Biochemist: The target is a MarR family DNA-binding transcriptional regulator from Bacillota.

Target sequence: MQGLLQRFFSLHRPLLSKLNELLGEYNLSYSLWQVILYLKNNQPSSLVDIANYYDIEKPSITRRVHRLEEGLIVKTISGKDRREKIIELTEIGEELYKVCRERITELENNVVRDISENDQISTFETLTKIQKNITNEKEI

Starting nanobody, numbered sequentially along its chain: QVQLVESGGGLVQPGGRLRLSCAASGFTFSKATLQWYRQSPGTERELVAAIIPKLDKADYGDSVKGRFTISRDNAKTTVYLEMNSLKPEDTATYYCSAWNPEGKYWGRGTQVTVSS

Co-folded model of the target and the binder:
Amino acid sequence: MQGLLQRFFSLHRPLLSKLNELLGEYNLSYSLWQVILYLKNNQPSSLVDIANYYDIEKPSITRRVHRLEEGLIVKTISGKDRREKIIELTEIGEELYKVCRERITELENNVVRDISENDQISTFETLTKIQKNITNEKEI
Amino acid sequence: QVQLVESGGGLVQPGGRLRLSCAASGFTFSKATLQWYRQSPGTERELVAAIIPKLDKADYGDSVKGRFTISRDNAKTTVYLEMNSLKPEDTATYYCSAWNPEGKYWGRGTQVTVSS
Repeated sequence: MQGLLQRFFSLHRPLLSKLNELLGEYNLSYSLWQVILYLKNNQPSSLVDIANYYDIEKPSITRRVHRLEEGLIVKTISGKDRREKIIELTEIGEELYKVCRERITELENNVVRDISENDQISTFETLTKIQKNITNEKEI
Repeated sequence: QVQLVESGGGLVQPGGRLRLSCAASGFTFSKATLQWYRQSPGTERELVAAIIPKLDKADYGDSVKGRFTISRDNAKTTVYLEMNSLKPEDTATYYCSAWNPEGKYWGRGTQVTVSS
């Protein structure tokens, strides 16, 4: 289908903008939220694991984690190796996740308003298939 | 342009009390996470207390819980630390700090000395 990628990118930026505005109310950004979300699903975790999951350079993840530690959202729990940090959410971080998750769910519901459940499911499955095609694409 | 100015430190006897103040400017005070840290010579800076505004929650270090209270006055853009039942081990330089997505900001500190 011609124009599919243009449609996708025209959607992505306004969604990200709304998400950053929402998260900004809690002193967060999407980049900081990515760490919180990963930890909620995968904690305890190393910085390398987070960097690999998002395909983001480790120095960037290190800076995000440092910012979250400064905000009392993330803590280091490993004492074995000072170079290998293992991190998890604090009690504050867990509570902040719950509050932000609720607000993000409200945004998601608004974004799909007046769209049938069948169309929502079909879209979700189609995006998953597209992601697989991109990931398994042979290099040229 | 961010300023955090601590005051209220001094010399106090064991069992005494002090109230620290931190006047803030140059950022949106009501939305920032506000913190008190302390540091004694030869030690690492440690968290004493914090207010996380949207969670309506205060957090305290284990060694000060029950004795110290953090509070804020948004109209005066001032954060406070009420210190009761002071002990010699509370002797330190106390620093006010603010955190938001743009950065972490520090005051110059105020000295608290607990000695008989």

Structural biologist: All structures and outcomes here are computed predictions, not measurements.

Biochemist: Tighter or looser binding after K31I? The nanobody's Lys31, in CDR1, makes a backbone hydrogen bond to target Asn27.

Structural biologist: Tighter, the prediction says, so this becomes the parent sequence. Ile31 only grazes target Gly24, Glu25 and Asn27, but binder Trp99 gains contacts with Asn27 and Leu32, and binder Lys57 with Ile92. The benefit may be indirect.

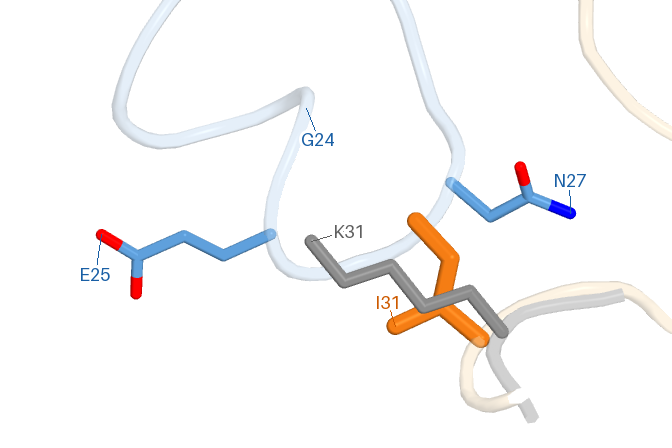
K31I near target Gly24, Glu25 and Asn27, with the old side chain gray, the new one orange and target residues blue. The close-ups each come from a single predicted structure, whose polar contacts are dashed; only those that persist from model to model count as bonds in the text.

Biochemist: Asn100, in CDR3, brushes target Asn27 and Arg67. Should I worry about N100L?

Structural biologist: Yes, binding is predicted to worsen. Leu100 makes a backbone hydrogen bond to Arg67, but binder Glu102 loses its own, and binder Pro101 leaves target Leu32. Leucine's bulk may shift the loop.

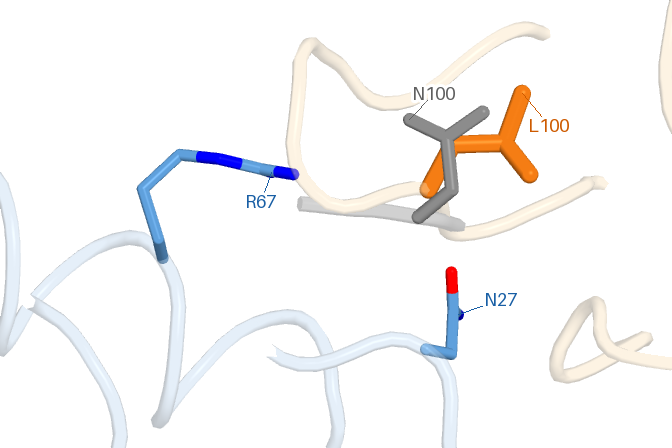
N100L with target Asn27 and Arg67.

Biochemist: Does W99H+P101Y gain or lose affinity? Trp99 lies against target Asn27, Leu32, Arg67, Glu70, Gly71 and Ile73, and Pro101 against Asn27, Leu28 and Leu32.

Structural biologist: It loses heavily in the prediction, and no reliable binding arrangement emerges. Histidine may cover too little surface, or tyrosine may crowd the loop.

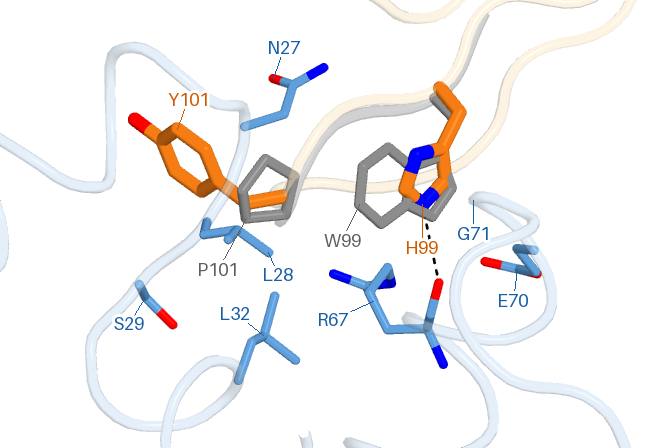
W99H+P101Y with target residues including Asn27, Arg67 and Glu70.

Biochemist: Tighter or looser with L55T+P101I? Besides that proline, it replaces CDR2's Leu55, which rests on target Ile92, Glu95, Leu96 and Val99.

Structural biologist: Much looser, as modelled. Thr55 hardly reaches Glu95 and Val99, and binder Lys57 loses its salt bridge to Glu95. Ile101 keeps most of proline's contacts, so I suspect threonine is too small and polar for that largely hydrophobic helix face, though neither mutation is isolated.

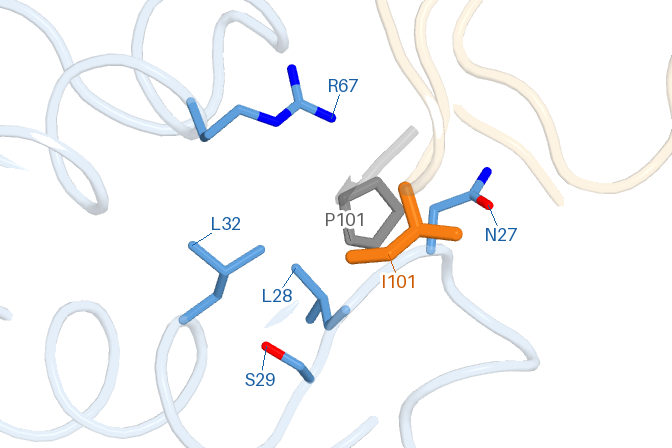
P101I with target residues including Asn27, Leu28 and Arg67.

Biochemist: Could K104R wreck binding? Lys104, in CDR3, leans on target Glu70 and hydrogen-bonds to its backbone.

Structural biologist: No, predicted binding hardly moves, so the parent sequence stays. Arginine trades that hydrogen bond for a salt bridge to Glu70, apparently an even exchange.

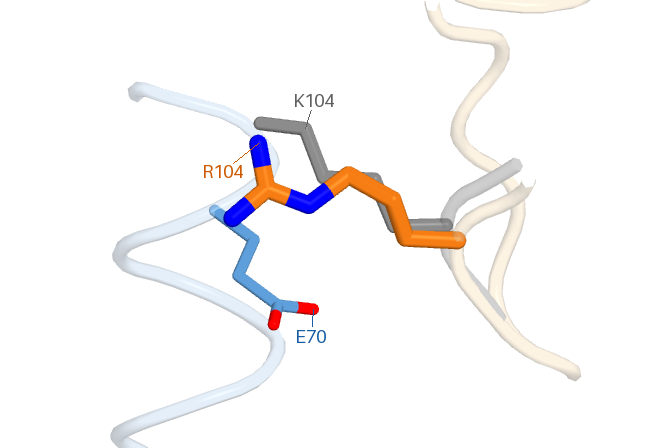
K104R with target Glu70.

Biochemist: Does I52V+L55I+N100T gain or lose? Ile52, in CDR2, touches target Ile92, Leu55 covers that same helix, and Asn100 skims target Asn27 and Arg67.

Structural biologist: It gains predicted affinity and becomes the parent sequence. Val52 retains Ile92, Ile55 retains Glu95, Leu96 and Val99, and Thr100 makes a backbone hydrogen bond to Arg67. Leu100 did too, so that bond alone seems insufficient. Compact, beta-branched side chains may fit better, but I can't apportion credit.

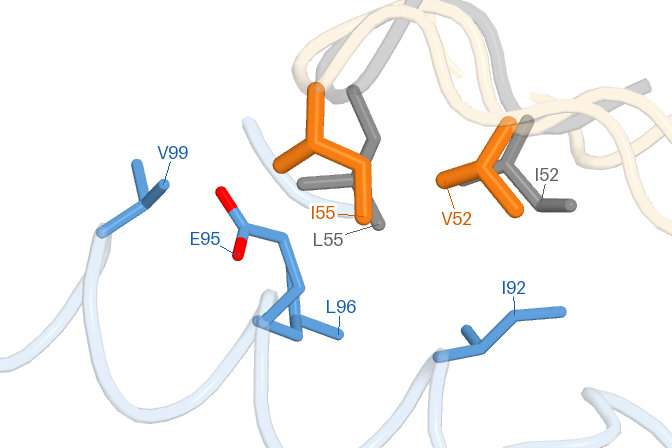
L55I and I52V with target Ile92, Glu95, Leu96 and Val99.

Biochemist: Tighter or looser after E102D? Glu102, in CDR3, has no lasting target contact.

Structural biologist: Neither, really, by prediction, and it isn't kept. Aspartate preserves the charge and likewise finds no steady partner.

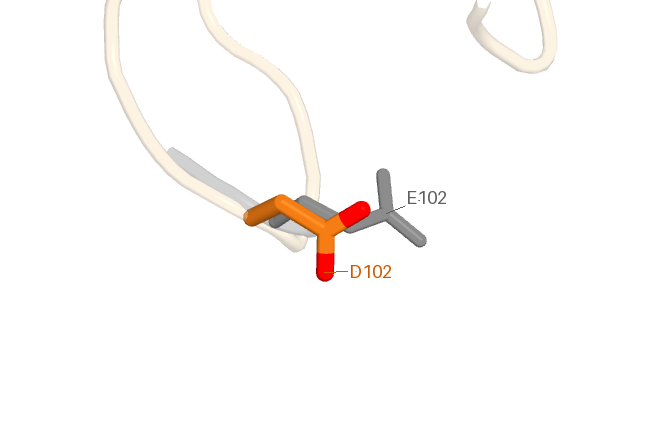
E102D, with no target residue close enough to draw.

Biochemist: Should D59S+G103S+K104P worry me? Asp59 sits near the similarly charged target Glu91, Gly103 grazes target Arg67, and Lys104 hydrogen-bonds to Glu70.

Structural biologist: Yes, binding is predicted to worsen sharply. Ser59 and Ser103 only brush target Ile92 and Arg67, respectively, while Pro104 touches Glu70 without the hydrogen bond. Arg104 loses that bond harmlessly, so perhaps proline distorts CDR3, but either serine could contribute.

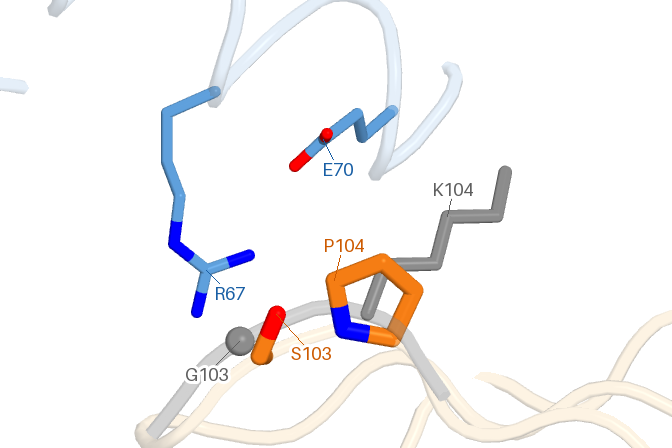
K104P and G103S with target Arg67 and Glu70.

Biochemist: Gain or loss for P101Q+E102D? Pro101 now rests on target Asn27, and Glu102 has no steady partner.

Structural biologist: Neither is predicted, so the parent sequence stands. Gln101 adds a backbone hydrogen bond to Asn27 and Asp102 stays free, but binder Ile31 slips off target Glu25, possibly offsetting the new bond.

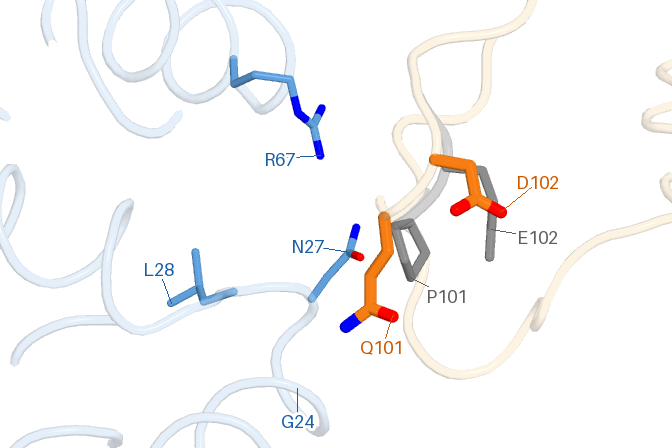
P101Q+E102D with target Gly24, Asn27, Leu28 and Arg67.

Biochemist: Tighter or looser with T33S+W99A? Thr33, in CDR1, grazes target Gly71, while Trp99 spans Asn27, Arg67, Glu70, Gly71 and Ile73.

Structural biologist: Far looser, the model says. Ala99 keeps only the backbone hydrogen bond to Asn27, and binder Thr100 loses its bond to Arg67. Ser33 remains marginal, so the missing indole ring is the likelier cause.

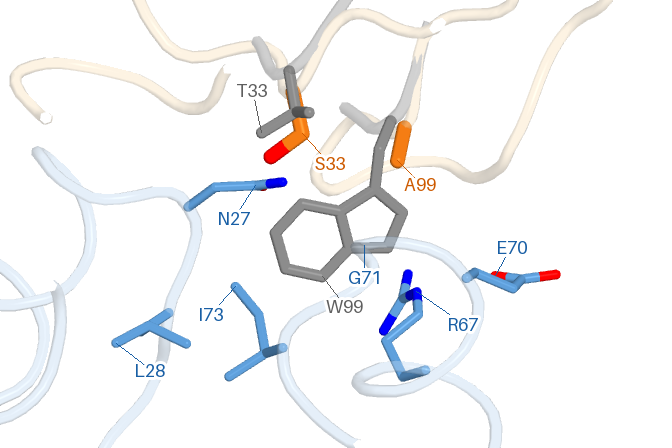
W99A+T33S with target residues including Asn27, Arg67, Gly71 and Ile73.

Biochemist: Might P53I+P101Q damage binding? Pro53, in CDR2, has no stable target contact, and Pro101 touches target Asn27.

Structural biologist: No, it is predicted to enhance it, and this becomes the parent sequence. Gln101 makes its backbone hydrogen bond to Asn27. Ile53 stays off the target, yet binder Ile55 now reaches Tyr26 and binder Ile31 settles on Asn27, although Lys57 loses its salt bridge to target Glu91. Since P101Q is neutral alongside E102D, replacing Pro53 may help by letting CDR2 adjust, but that mutation is never seen alone.

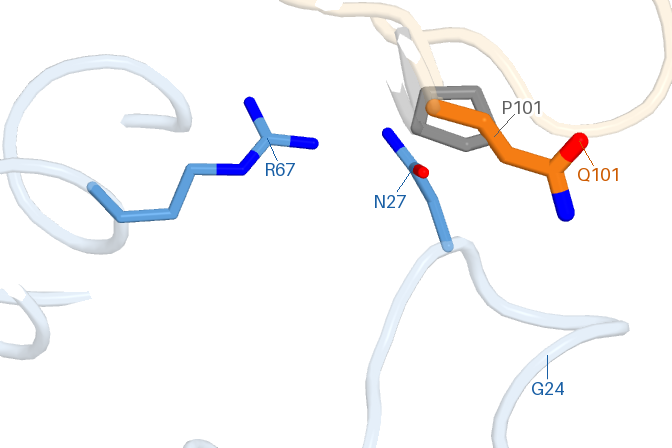
P101Q with target Gly24, Asn27 and Arg67.

Biochemist: Does V52I+W99Y gain or lose? Val52 touches target Ile92, and Trp99 bridges from Asn27 to Ile73, hydrogen-bonding to the Arg67 backbone.

Structural biologist: It loses predicted affinity. Ile52 still meets Ile92. Tyr99 keeps the Arg67 bond and touches Glu70 and Gly71, but gives up Asn27 and Ile73. Its smaller ring probably cannot span the site.

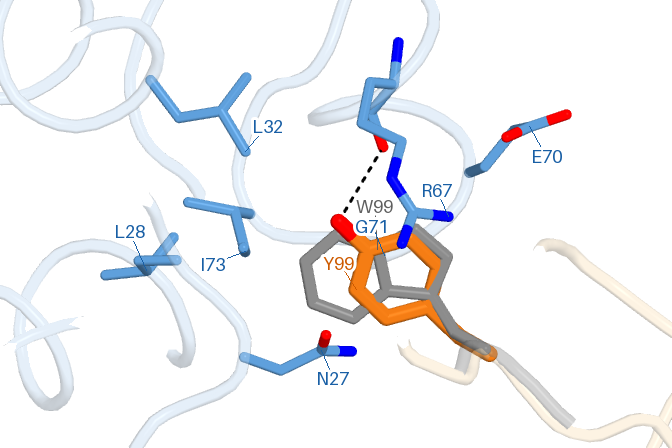
W99Y with target residues including Asn27, Arg67, Gly71 and Ile73.

Biochemist: Tighter or looser after G103D+K104L? Gly103 skims target Arg67, and Lys104 lies along Glu70, bonded to its backbone.

Structural biologist: Neither, as computed, and it isn't adopted. Asp103 brings a like charge near Glu70, and Leu104 touches Glu70 without hydrogen bonding. Neither the glycine nor the lysine's charge appears essential.

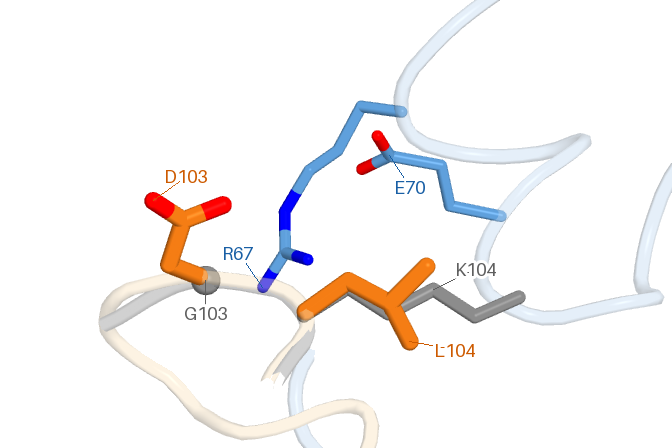
K104L+G103D with target Arg67 and Glu70.

Biochemist: Is K54R a risk? Lys54, in CDR2, lies against target Glu25 and Tyr26.

Structural biologist: No, it seems to leave predicted binding alone, so lysine stays. Arginine preserves both contacts and adds a hydrogen bond to the Glu25 backbone, which may be worth little where water competes.

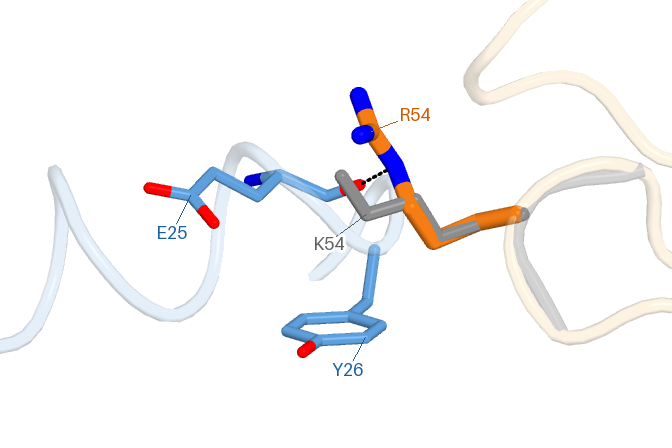
K54R with target Glu25 and Tyr26.

Biochemist: Gain or loss with D59E? Asp59 touches target Ile92 and sits close to Glu91.

Structural biologist: Neither is predicted, and aspartate stays. The longer glutamate adds contact with Glu91, but the like charges remain close, perhaps cancelling any benefit.

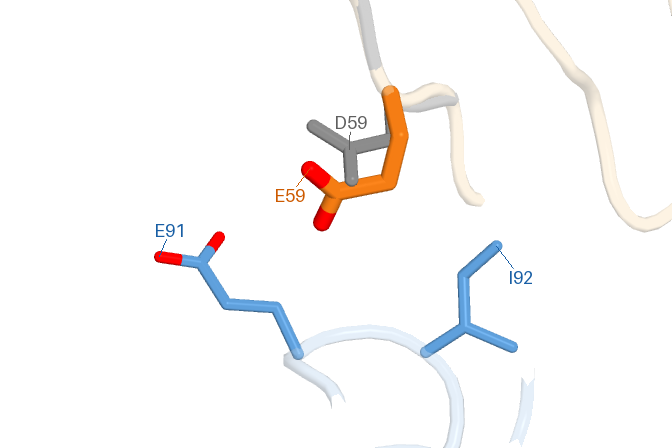
D59E with target Glu91 and Ile92.

Biochemist: Which design is best overall?

Structural biologist: The one carrying K31I+I52V+P53I+L55I+N100T+P101Q. It is predicted to bind far better than the start, with a confidently modelled interface.

Final sequence: QVQLVESGGGLVQPGGRLRLSCAASGFTFSIATLQWYRQSPGTERELVAAIVIKIDKADYGDSVKGRFTISRDNAKTTVYLEMNSLKPEDTATYYCSAWTQEGKYWGRGTQVTVSS

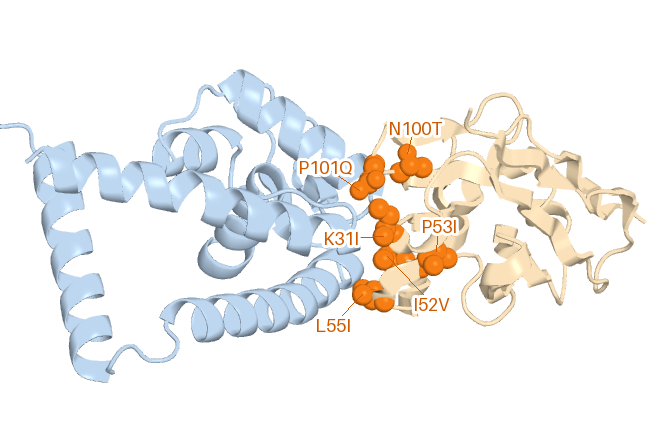
The final complex, with the target pale blue, the binder pale orange and side chains that differ from the start as orange spheres.

Biochemist: So what does this target want from a binder?

Structural biologist: The predictions favor tryptophan at binder position 99, spanning target Asn27, Arg67, Glu70, Gly71 and Ile73, followed by Thr100 and Gln101 making backbone hydrogen bonds in that region. They also favor aliphatic side chains at 52 and 55, against the target helix from Ile92 to Val99, and isoleucine at 31, beside target Glu25 and Asn27. Isoleucine at 53 may help indirectly.

Binder Gln35 and Leu47 rest on target Leu72, and Lys57 on Glu91 and Ile92, though none is varied. Conservative swaps at binder positions 54, 59, 102 and 104 look neutral. Avoid leucine at 100, and be wary of smaller residues at 99, threonine at 55 and proline at 104, remembering that those last warnings come from mutants with several changes.